Reading antibody variants against a bacterial GFA family protein

The binder covers a surface of strands and loops on a bacterial GFA family protein, much of it near the target's C-terminus. The strands offer mostly nonpolar side chains, while the loops mix nonpolar, polar and charged ones.

Target sequence: MALFVCHCNECRRQSASAFGMSYLAPRDDLRLLQGSPKNWQRQADSGNTVNCFFCPVCGTLLWHENSGSPETVTVKAGSLDEPVDFADAIHIWVSRKLPGVDVPQGAAQFLEEPT

Starting antibody Fv: VH: EVQLVESGGGLVQPGGSLRLSCAASGFKPPFLLMNWVRQAPGKGLEWVGEIMDLYFLKTTHYAESVKGRFTISRDDSKNSLYLQMNSLKTEDTAVYYCARGSKVTYGDNNDEYGLAPWGQGTTVTVSS VL: DIVMTQTPLSLSVTPGQPASISCKSSQSVDYDDDNTYFNWVLQKPGQSPQRLIYEASKRASGVPDRFSGSGSGTDFTLKISRVEAEDVGVYYCMQYRKGVTFGQGTKLEIK

Structure prediction before any mutation:
């Protein structure tokens, strides 16, 4: 899995941070081992439904699903127990990057979304 | 320095098939988006298609002129890009280039947006 | 499909004189900000194509400062302030916002 660092406005808002950090994974690789996450929904500008799953005890965002890509899930990297590894992170929406946030030299960068 | 070398060109009859290869070297980790571009004799450049990295499920897109007949694939363990050409027509006669890019830059010394680097090309002739 | 239309298709220029090539796209190739998915590519005789100008106005590494690009949206221009013998070849505009498409090419020759 590769780490995606998204500099778009929506990912900043959703993360309450300088950028979003996510792993893109096949939906079948996501398995609930313990607990009962809660969810809330929003509409993306595309008209797609985004379903955001969070821990009901602490409010931590865990993953989200987009109705336009039902075969994949976006796992919030900062919510994982393992430390985030930036070594091969892919930066997207760098056209919206905040001043003062550096993209490491040698990192792959897309101005907008990859597709 | 990233280098791209195409091979597999040759003479083939209309309706035939041919597989081109593009070997990449000098990269870590350089290739998220790879392209094939062709140039018919005496003509301009024509994009054939693109393929994305495994992280993007190797999604492909093609020019209309080749859609349904050509398939782009990649083998990341061999740092190789392939173009499978089926149902070949005389208008497919061209020099075929592979190229890195377009919407992505990698921050290496010569990496900017757009197609770079390009290979030297391999010639495909479709003729009876 | 985004169609790229170059003018002129051929130029014959005396060394030391300026040259200008225009490219129009059938739809905008800008993103909402200052970002432009537009390049100029040069193919010298007998060689593979090479990137010349990226993002409409930025010179690729090793490109002399006599080359300049300008434009946004649908209208783009490549200028060579003083043409030299080594500048001969075919110049292509290209967009990479939606797939990739090239202009027809402009052949530059020395008189």
């Amino acid at each position: 899995m590769a780490l995606f660092v998204c500099h778009c406005n929506e990912c900043r808002r959703q993360s309450a941070s300088a950028f979003g950090m996510s792993y893109l994974a096949p939906r079948d690789d996501l398995r609930l081992l313990q607990g009962s996450p809660k969810n809330w929904q929003r509409q993306a500008d595309s008209g797609n439904t985004v379903n955001c799953f969070f821990c009901p005890v602490c409010g931590t965002l865990l993953w989200h699903e987009n109705s336009g890509s039902p075969e994949t899930v976006t796992v919030k990297a900062g919510s994982l127990d393992e430390p985030v590894d930036f070594a091969d992170a892919i930066h997207i929406w760098v056209s919206r990057k905040l001043p003062g946030v550096d993209v490491p030299q040698g990192a792959a960068q897309f101005l907008e979304e990859p597709t | 320095e990233v280098q791209l070398v195409e091979s597999g060109g040759g003479l083939v009859q209309p309706g035939g098939s041919l597989r081109l290869s593009c070997a990449a070297s000098g990269f870590k980790p350089p290739f998220l988006l790879m392209n094939w571009v062709r140039q018919a004799p005496g003509k301009g450049l024509e994009w054939v298609g693109e393929i994305m990295d495994l992280y993007f499920l190797k999604t492909t897109h093609y020019a209309e002129s080749v859609k349904g007949r050509f398939t782009i694939s990649r083998d990341d363990s061999k740092n190789s890009l392939y173009l499978q050409m089926n149902s070949l027509k005389t208008e497919d006669t061209a020099v075929y280039y592979c190229a890195r890019g377009s919407k992505v830059t990698y921050g290496d010394n010569n990496d900017e947006y757009g197609l770079a680097p390009w290979g030297q090309g391999t010639t495909v002739t479709v003729s009876s | 499909d985004i169609v790229m239309t170059q003018t002129p298709l051929s130029l014959s220029v005396t060394p030391g004189q300026p040259a200008s090539i225009s490219c129009k796209s059938s739809q905008s190739v800008d993103y909402d900000d200052d970002n432009t998915y537009f390049n100029w590519v040069l193919q010298k005789p007998g060689q593979s194509p090479q990137r010349l100008i990226y993002e409409a106005s930025k010179r690729a590494s090793g490109v002399p400062d006599r080359f300049s690009g300008s434009g946004s949206g649908t209208d783009f221009t490549l200028k060579i302030s003083r043409v030299e013998a080594e500048d001969v070849g075919v110049y292509y505009c290209m967009q990479y916002r939606k797939g990739v498409t090239f202009g027809q090419g402009t052949k530059l020759e020395i008189k």

HC and LC mark the antibody's heavy and light chains, each numbered sequentially, and residues without a chain label belong to the target. Every structure and change in binding described here is computed, and none is measured. Each step is compared with the working design, the best variant up to that point.

Step 1. Q: What does HC L33E, in CDR-H1, do to the starting design? A: The variant is expected to be a weaker binder. A nonpolar side chain becomes a charged one, but neither the start nor the variant can be placed reliably on the target, so contacts cannot explain the result.

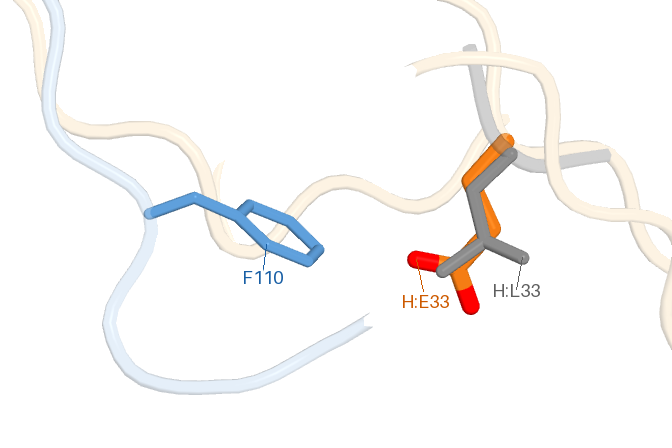
HC L33E is shown near target F110, with the old binder laid onto the new pose, the old side chain gray, the new one orange and the target blue. The close-ups each come from a single predicted structure, whose polar contacts are dashed; the description keeps to bonds found in a majority of the models.

Step 2. Q: How does the neighbouring CDR-H1 mutation HC L32I fare? A: A weaker binder is expected here too. Isoleucine matches leucine in size but branches closer to the backbone. Shape may therefore matter, although the binding geometry is uncertain before and after.

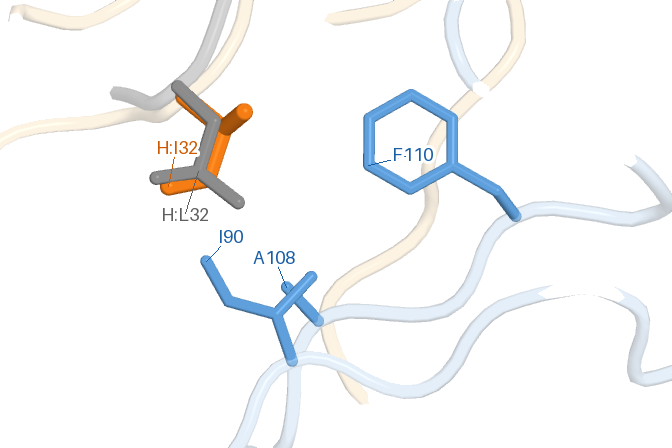
HC L32I appears with target I90, A108 and F110.

Step 3. Q: What follows from HC V104L in CDR-H3? A: It is expected to give a weaker binder than the start. The side chain stays nonpolar and grows by a carbon. With no dependable model of either complex, we cannot tell whether it crowds anything.

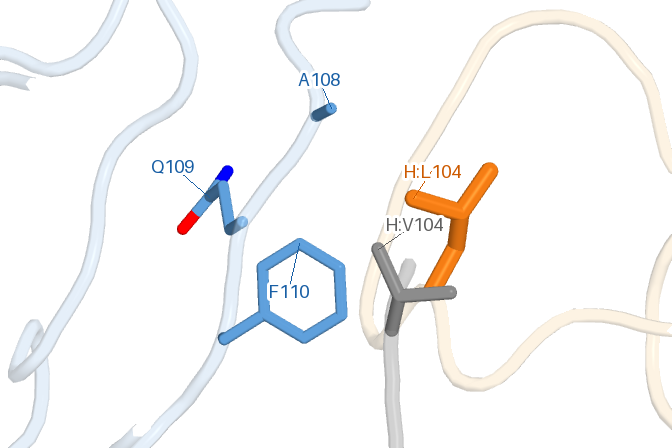
HC V104L is drawn beside target A108, Q109 and F110.

Step 4. Q: What about HC L32I/Y106F, spanning CDR-H1 and CDR-H3? A: This pair is expected to make a weaker binder. Phenylalanine keeps tyrosine's ring without its hydroxyl, and the antibody's placement remains unsettled. Since HC L32I is unfavorable alone, the loss cannot be pinned on that hydroxyl.

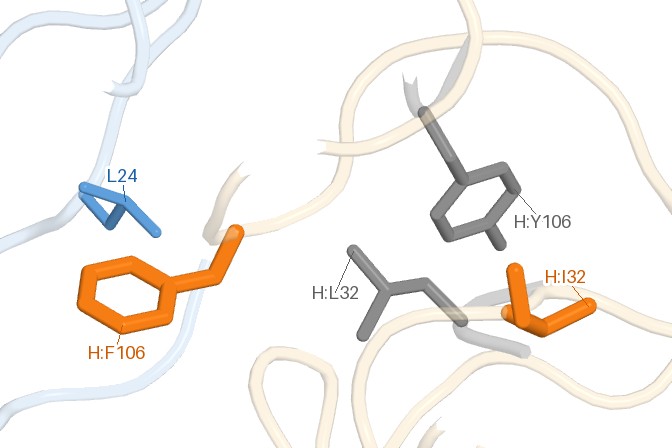
HC L32I/Y106F is shown with target L24, the old binder laid onto the new pose.

Step 5. Q: How does CDR-H2 respond to HC Y55F/F56R? A: The expected result is a weaker binder, so the start remains the working design. One ring loses a hydroxyl and its neighbour gives way to a flexible, positive side chain. There are no trustworthy contacts to separate their effects.

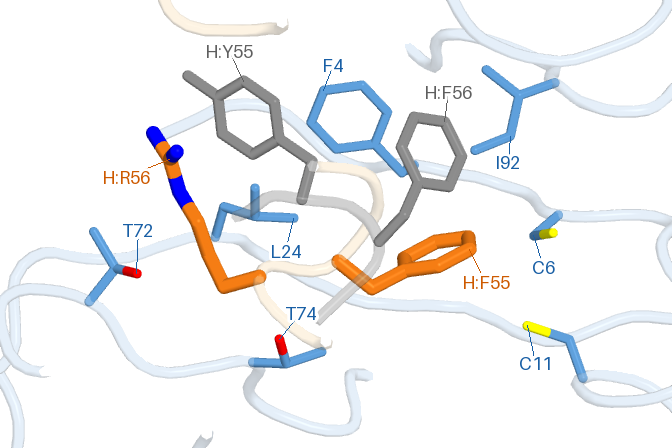
HC Y55F/F56R appears among target residues including F4, L24 and T72, the old binder laid onto the new pose.

Step 6. Q: What happens with LC N35Y in CDR-L1? A: This variant is expected to be a stronger binder and becomes the working design. With asparagine the antibody has no well-defined position, but with tyrosine it does, and the new ring rests against S95 and L111. A broad aromatic side chain plausibly covers this loop surface better than a small polar amide can.

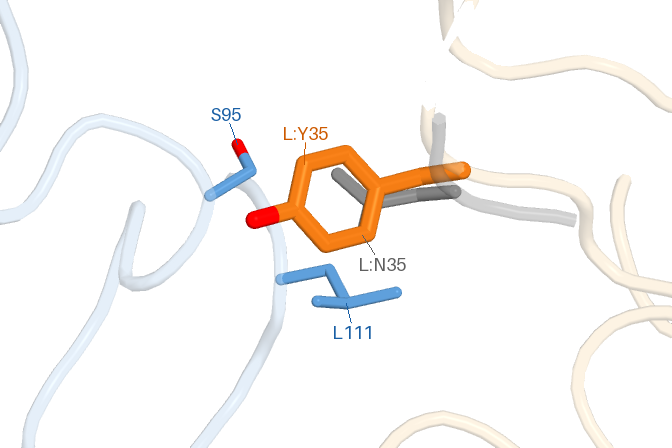
LC N35Y is shown with target S95 and L111.

Step 7. Q: With LC Y35 in place, what does HC D111T in CDR-H3 do? A: We expect a weaker binder. The aspartate forms a hydrogen bond with Q109, and with threonine the complex becomes uncertain. Threonine can also form hydrogen bonds, but its hydroxyl may lack the reach or accepting strength of the carboxylate.

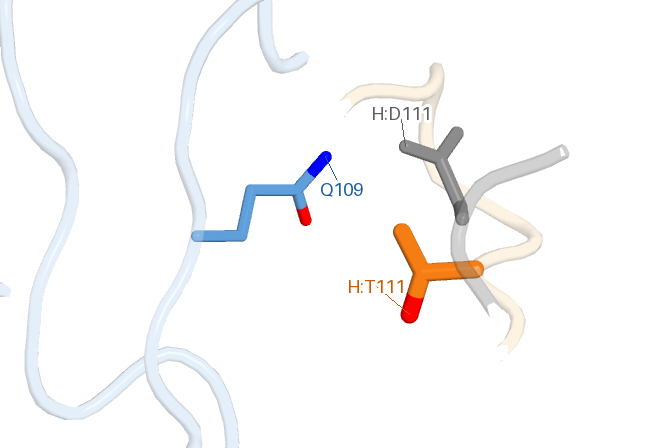
HC D111T is drawn next to target Q109.

Step 8. Q: What comes of HC K103V/LC Y31H, in CDR-H3 and CDR-L1? A: The variant is expected to be a far weaker binder. In the working design, HC K103 lies against F110, while LC Y31 contacts W93, S95, R96 and E112 and hydrogen-bonds to R96. Both replacements are smaller and may cover less surface, but the variant has no reliable placement, and either could be responsible.

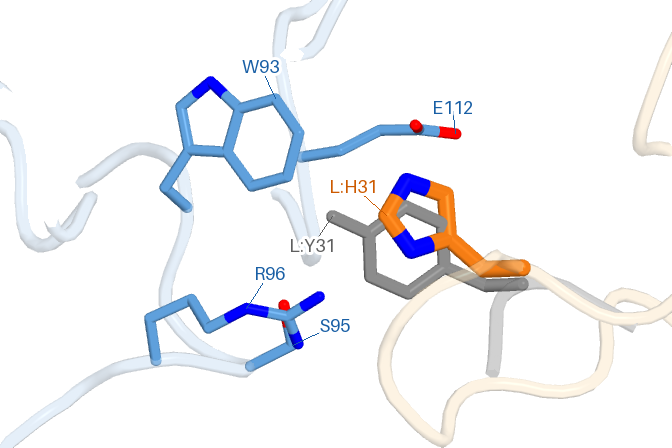
LC Y31H appears with target W93, S95, R96 and E112, the variant laid onto the earlier design's pose.

Step 9. Q: And HC K103N/LC R97L, in CDR-H3 and CDR-L3? A: A much weaker binder is expected. Beforehand, HC K103 meets F110 and LC R97 forms a salt bridge with E112; afterwards the arrangement is unclear. Asparagine lacks lysine's long hydrocarbon stem, and leucine cannot pair with a charge. Either loss, or both, could account for the drop.

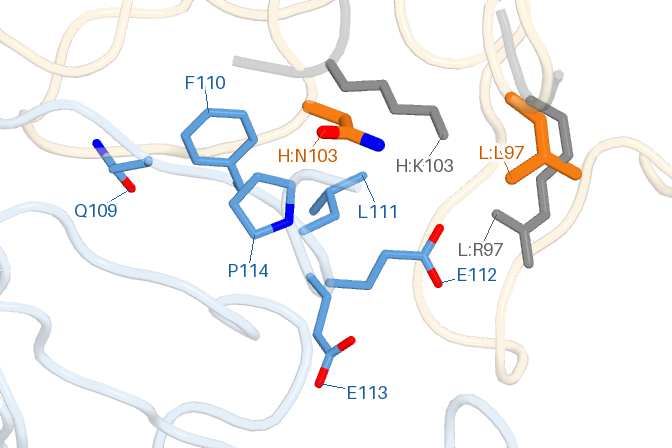
HC K103N/LC R97L is shown along target Q109 to P114, the variant laid onto the earlier design's pose.

Step 10. Q: What does HC F56R do by itself in CDR-H2? A: It is expected to produce a far weaker binder. The phenylalanine sits on L24, A25 and P26, a nonpolar stretch of strand, while the arginine variant cannot be positioned with confidence. That patch probably offers a charged group little in return for giving up water.

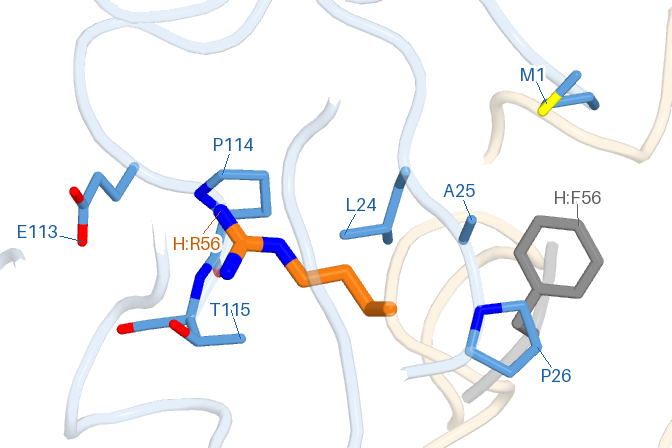
HC F56R is drawn with target residues including L24, A25 and P26, the variant laid onto the earlier design's pose.

Step 11. Q: How does HC K103M/LC Y35S, in CDR-H3 and CDR-L1, compare? A: This is expected to be a much weaker binder. The original side chains touch F110 and the S95 and L111 patch, respectively, and the new contacts are uncertain. Losing the ring introduced in step 6 is a likely cause, though methionine also removes a positive charge and may contribute.

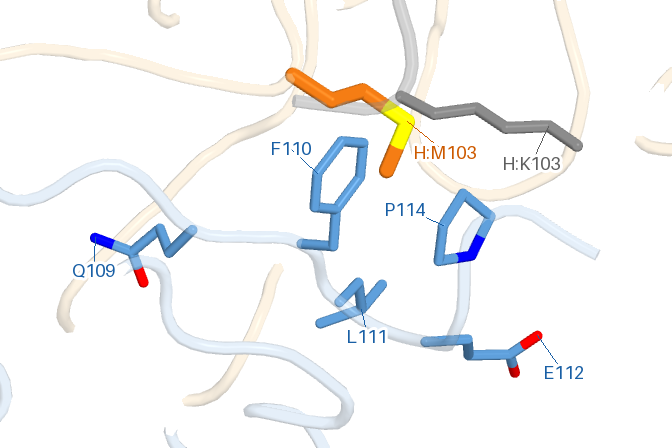
HC K103M appears with target Q109, F110, L111, E112 and P114.

Step 12. Q: What is the effect of LC Y35F/Y37F in CDR-L1? A: The expectation is a far weaker binder. LC Y35 covers S95 and L111, and LC Y37 lies against L111 and E112, hydrogen-bonding to the latter. Without the hydroxyls, the complex is no longer well defined. Losing the bond to E112 is a reasonable explanation, but neither mutation is tested alone.

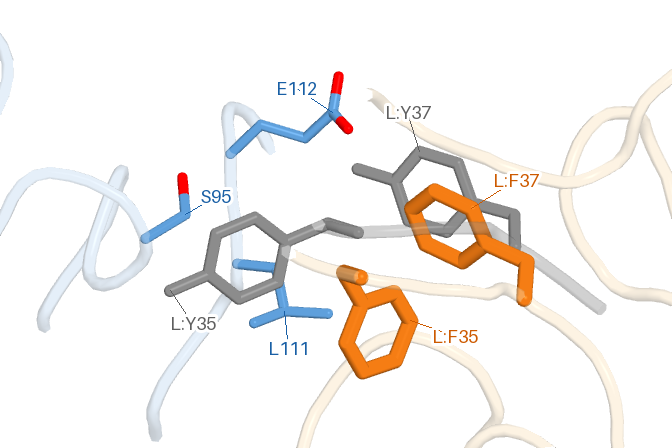
LC Y35F/Y37F is shown beside target S95, L111 and E112.

Step 13. Q: Where does HC L32I/G107Y, in CDR-H1 and CDR-H3, lead? A: To what is expected to be a much weaker binder. HC L32 nestles against I90 and F110, and HC G107 only grazes G106 and A107; the variant's contacts are unresolved. Isoleucine may fit poorly, in line with step 2, and tyrosine may crowd or stiffen a loop that glycine leaves flexible.

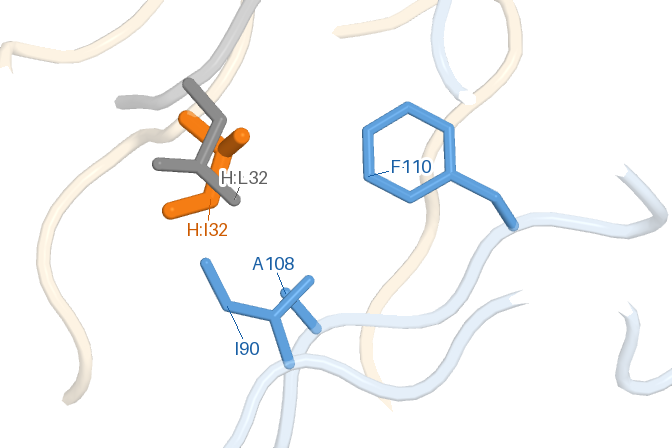
HC L32I is drawn near target I90, A108 and F110.

Step 14. Q: What results from HC L33E/LC Y31T, in CDR-H1 and CDR-L1? A: A stronger binder is expected, and both mutations enter the working design. HC L33 has no consistent target contact, while the glutamate just brushes F110. LC T31 keeps contact with E112 but gives up the tyrosine's hold on W93, S95 and R96. Elsewhere, LC D33 now meets R96 in a salt bridge, HC Y106 gains a backbone hydrogen bond with G106, and HC M52 loses touch with P114. The smaller threonine may let LC D33 reach R96. HC L33E is unfavorable in step 1, but in a different background, so neither mutation earns sole credit.

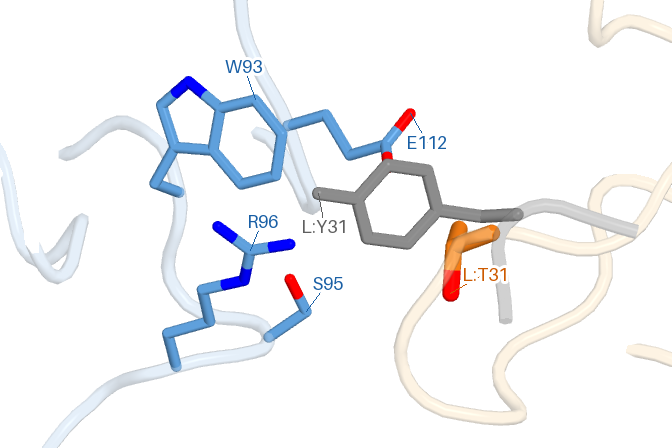
LC Y31T appears with target W93, S95, R96 and E112.

Step 15. Q: How does HC Y55G/LC G99L, in CDR-H2 and CDR-L3, turn out? A: It is expected to be a stronger binder, and both mutations are carried forward. Glycine gives up the contact of HC Y55 with A2, and LC position 99 has no lasting contact before or after. HC M52 regains P114, while the backbone bond from HC Y106 to G106 disappears. These contacts do not clearly explain the gain, which may come indirectly from loop shape.

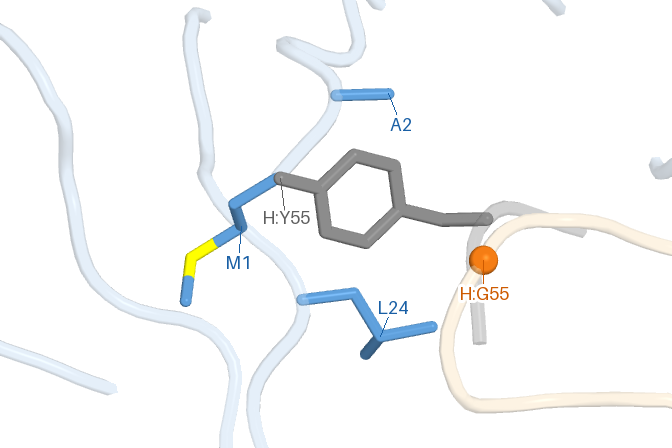
HC Y55G is shown with target M1, A2 and L24.

Step 16. Q: What does HC Y106F/Y113F do in CDR-H3? A: The variant is expected to be a far weaker binder. HC Y106 touches G106 and A108; its replacement keeps A108 and bonds to G106 backbone to backbone. HC position 113 keeps L111 and adds V94 and Q109. Meanwhile HC T59 gains contact and a hydrogen bond with T115, and HC F56 leaves A25, P26 and T72 and picks up F4. That shift may outweigh the gains, or the hydroxyls may support the loop itself. New contacts alone do not make a better design.

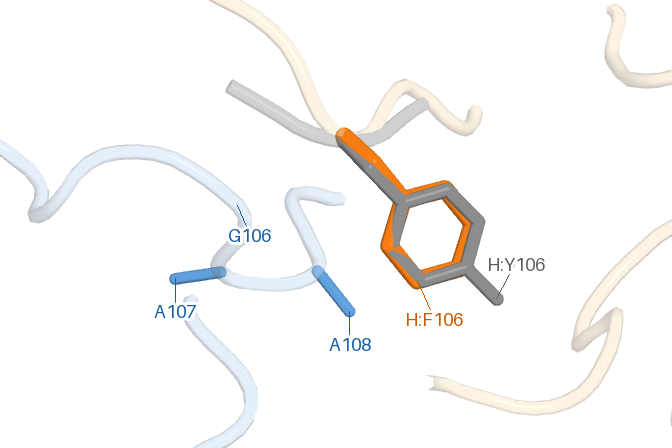
HC Y106F is drawn beside target G106, A107 and A108.

Step 17. Q: What about HC F56I in CDR-H2? A: It is expected to bind about as strongly as the working design, which stays unchanged. Isoleucine touches L24, A25, P26 and T72, just as phenylalanine does. Set beside the arginine result, this suggests that the patch needs nonpolar bulk, with or without a ring.

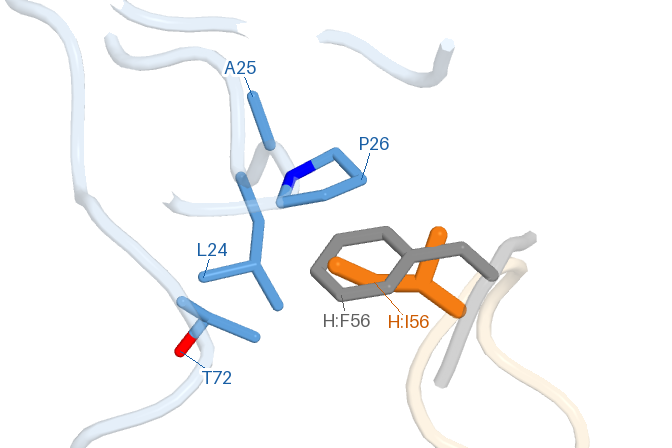
HC F56I appears with target L24, A25, P26 and T72.

The best design overall comes from step 15 and carries HC L33E/Y55G and LC Y31T/N35Y/G99L. It is expected to be a far stronger binder than the start, and its interface is predicted with moderate confidence.

Final sequence: VH: EVQLVESGGGLVQPGGSLRLSCAASGFKPPFLEMNWVRQAPGKGLEWVGEIMDLGFLKTTHYAESVKGRFTISRDDSKNSLYLQMNSLKTEDTAVYYCARGSKVTYGDNNDEYGLAPWGQGTTVTVSS VL: DIVMTQTPLSLSVTPGQPASISCKSSQSVDTDDDYTYFNWVLQKPGQSPQRLIYEASKRASGVPDRFSGSGSGTDFTLKISRVEAEDVGVYYCMQYRKLVTFGQGTKLEIK

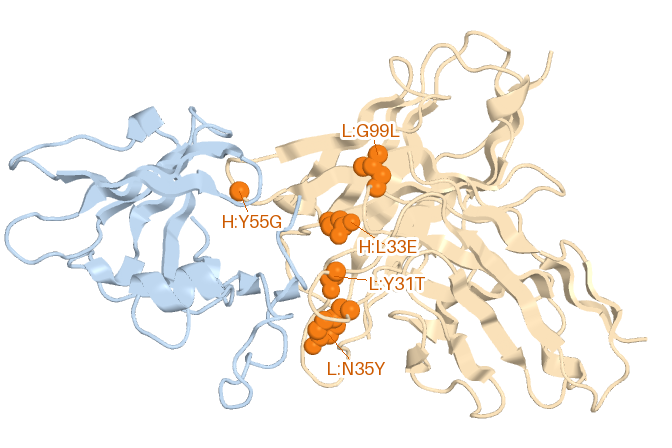
The whole final complex shows the target in pale blue and the binder in pale orange, with side chains that differ from the start as orange spheres.

Against this target, the predictions favor a binder that covers the stretch from A108 to E112 with both chains. The clearest single gain is tyrosine at LC 35, over S95 and L111. Beside it, LC Y37 supplies a ring for L111 and a hydrogen bond for E112. A small threonine at LC 31 accompanies a salt bridge from LC D33 to R96, although that aspartate also lies near the like charge of E112.

On the heavy chain, the favored design surrounds F110 with nonpolar surface from HC L32, HC M52, HC V104 and probably the stem of HC K103. HC T105 pairs its backbone with Q109, while HC Y106 and HC Y113 cover A108 and L111. The patch from L24 to P26 suits phenylalanine or isoleucine at HC 56, with HC L57 on L24 and HC L54 on F4 and P114.

The predictions disfavor arginine at HC 56 and, in the backgrounds tried, isoleucine at HC 32, leucine at HC 104 and threonine at HC 111. They also argue against stripping the hydroxyls from either tyrosine pair, LC 35 and 37 or HC 106 and 113. Replacing HC K103 or LC R97 looks risky too, though that evidence comes only from combined mutations.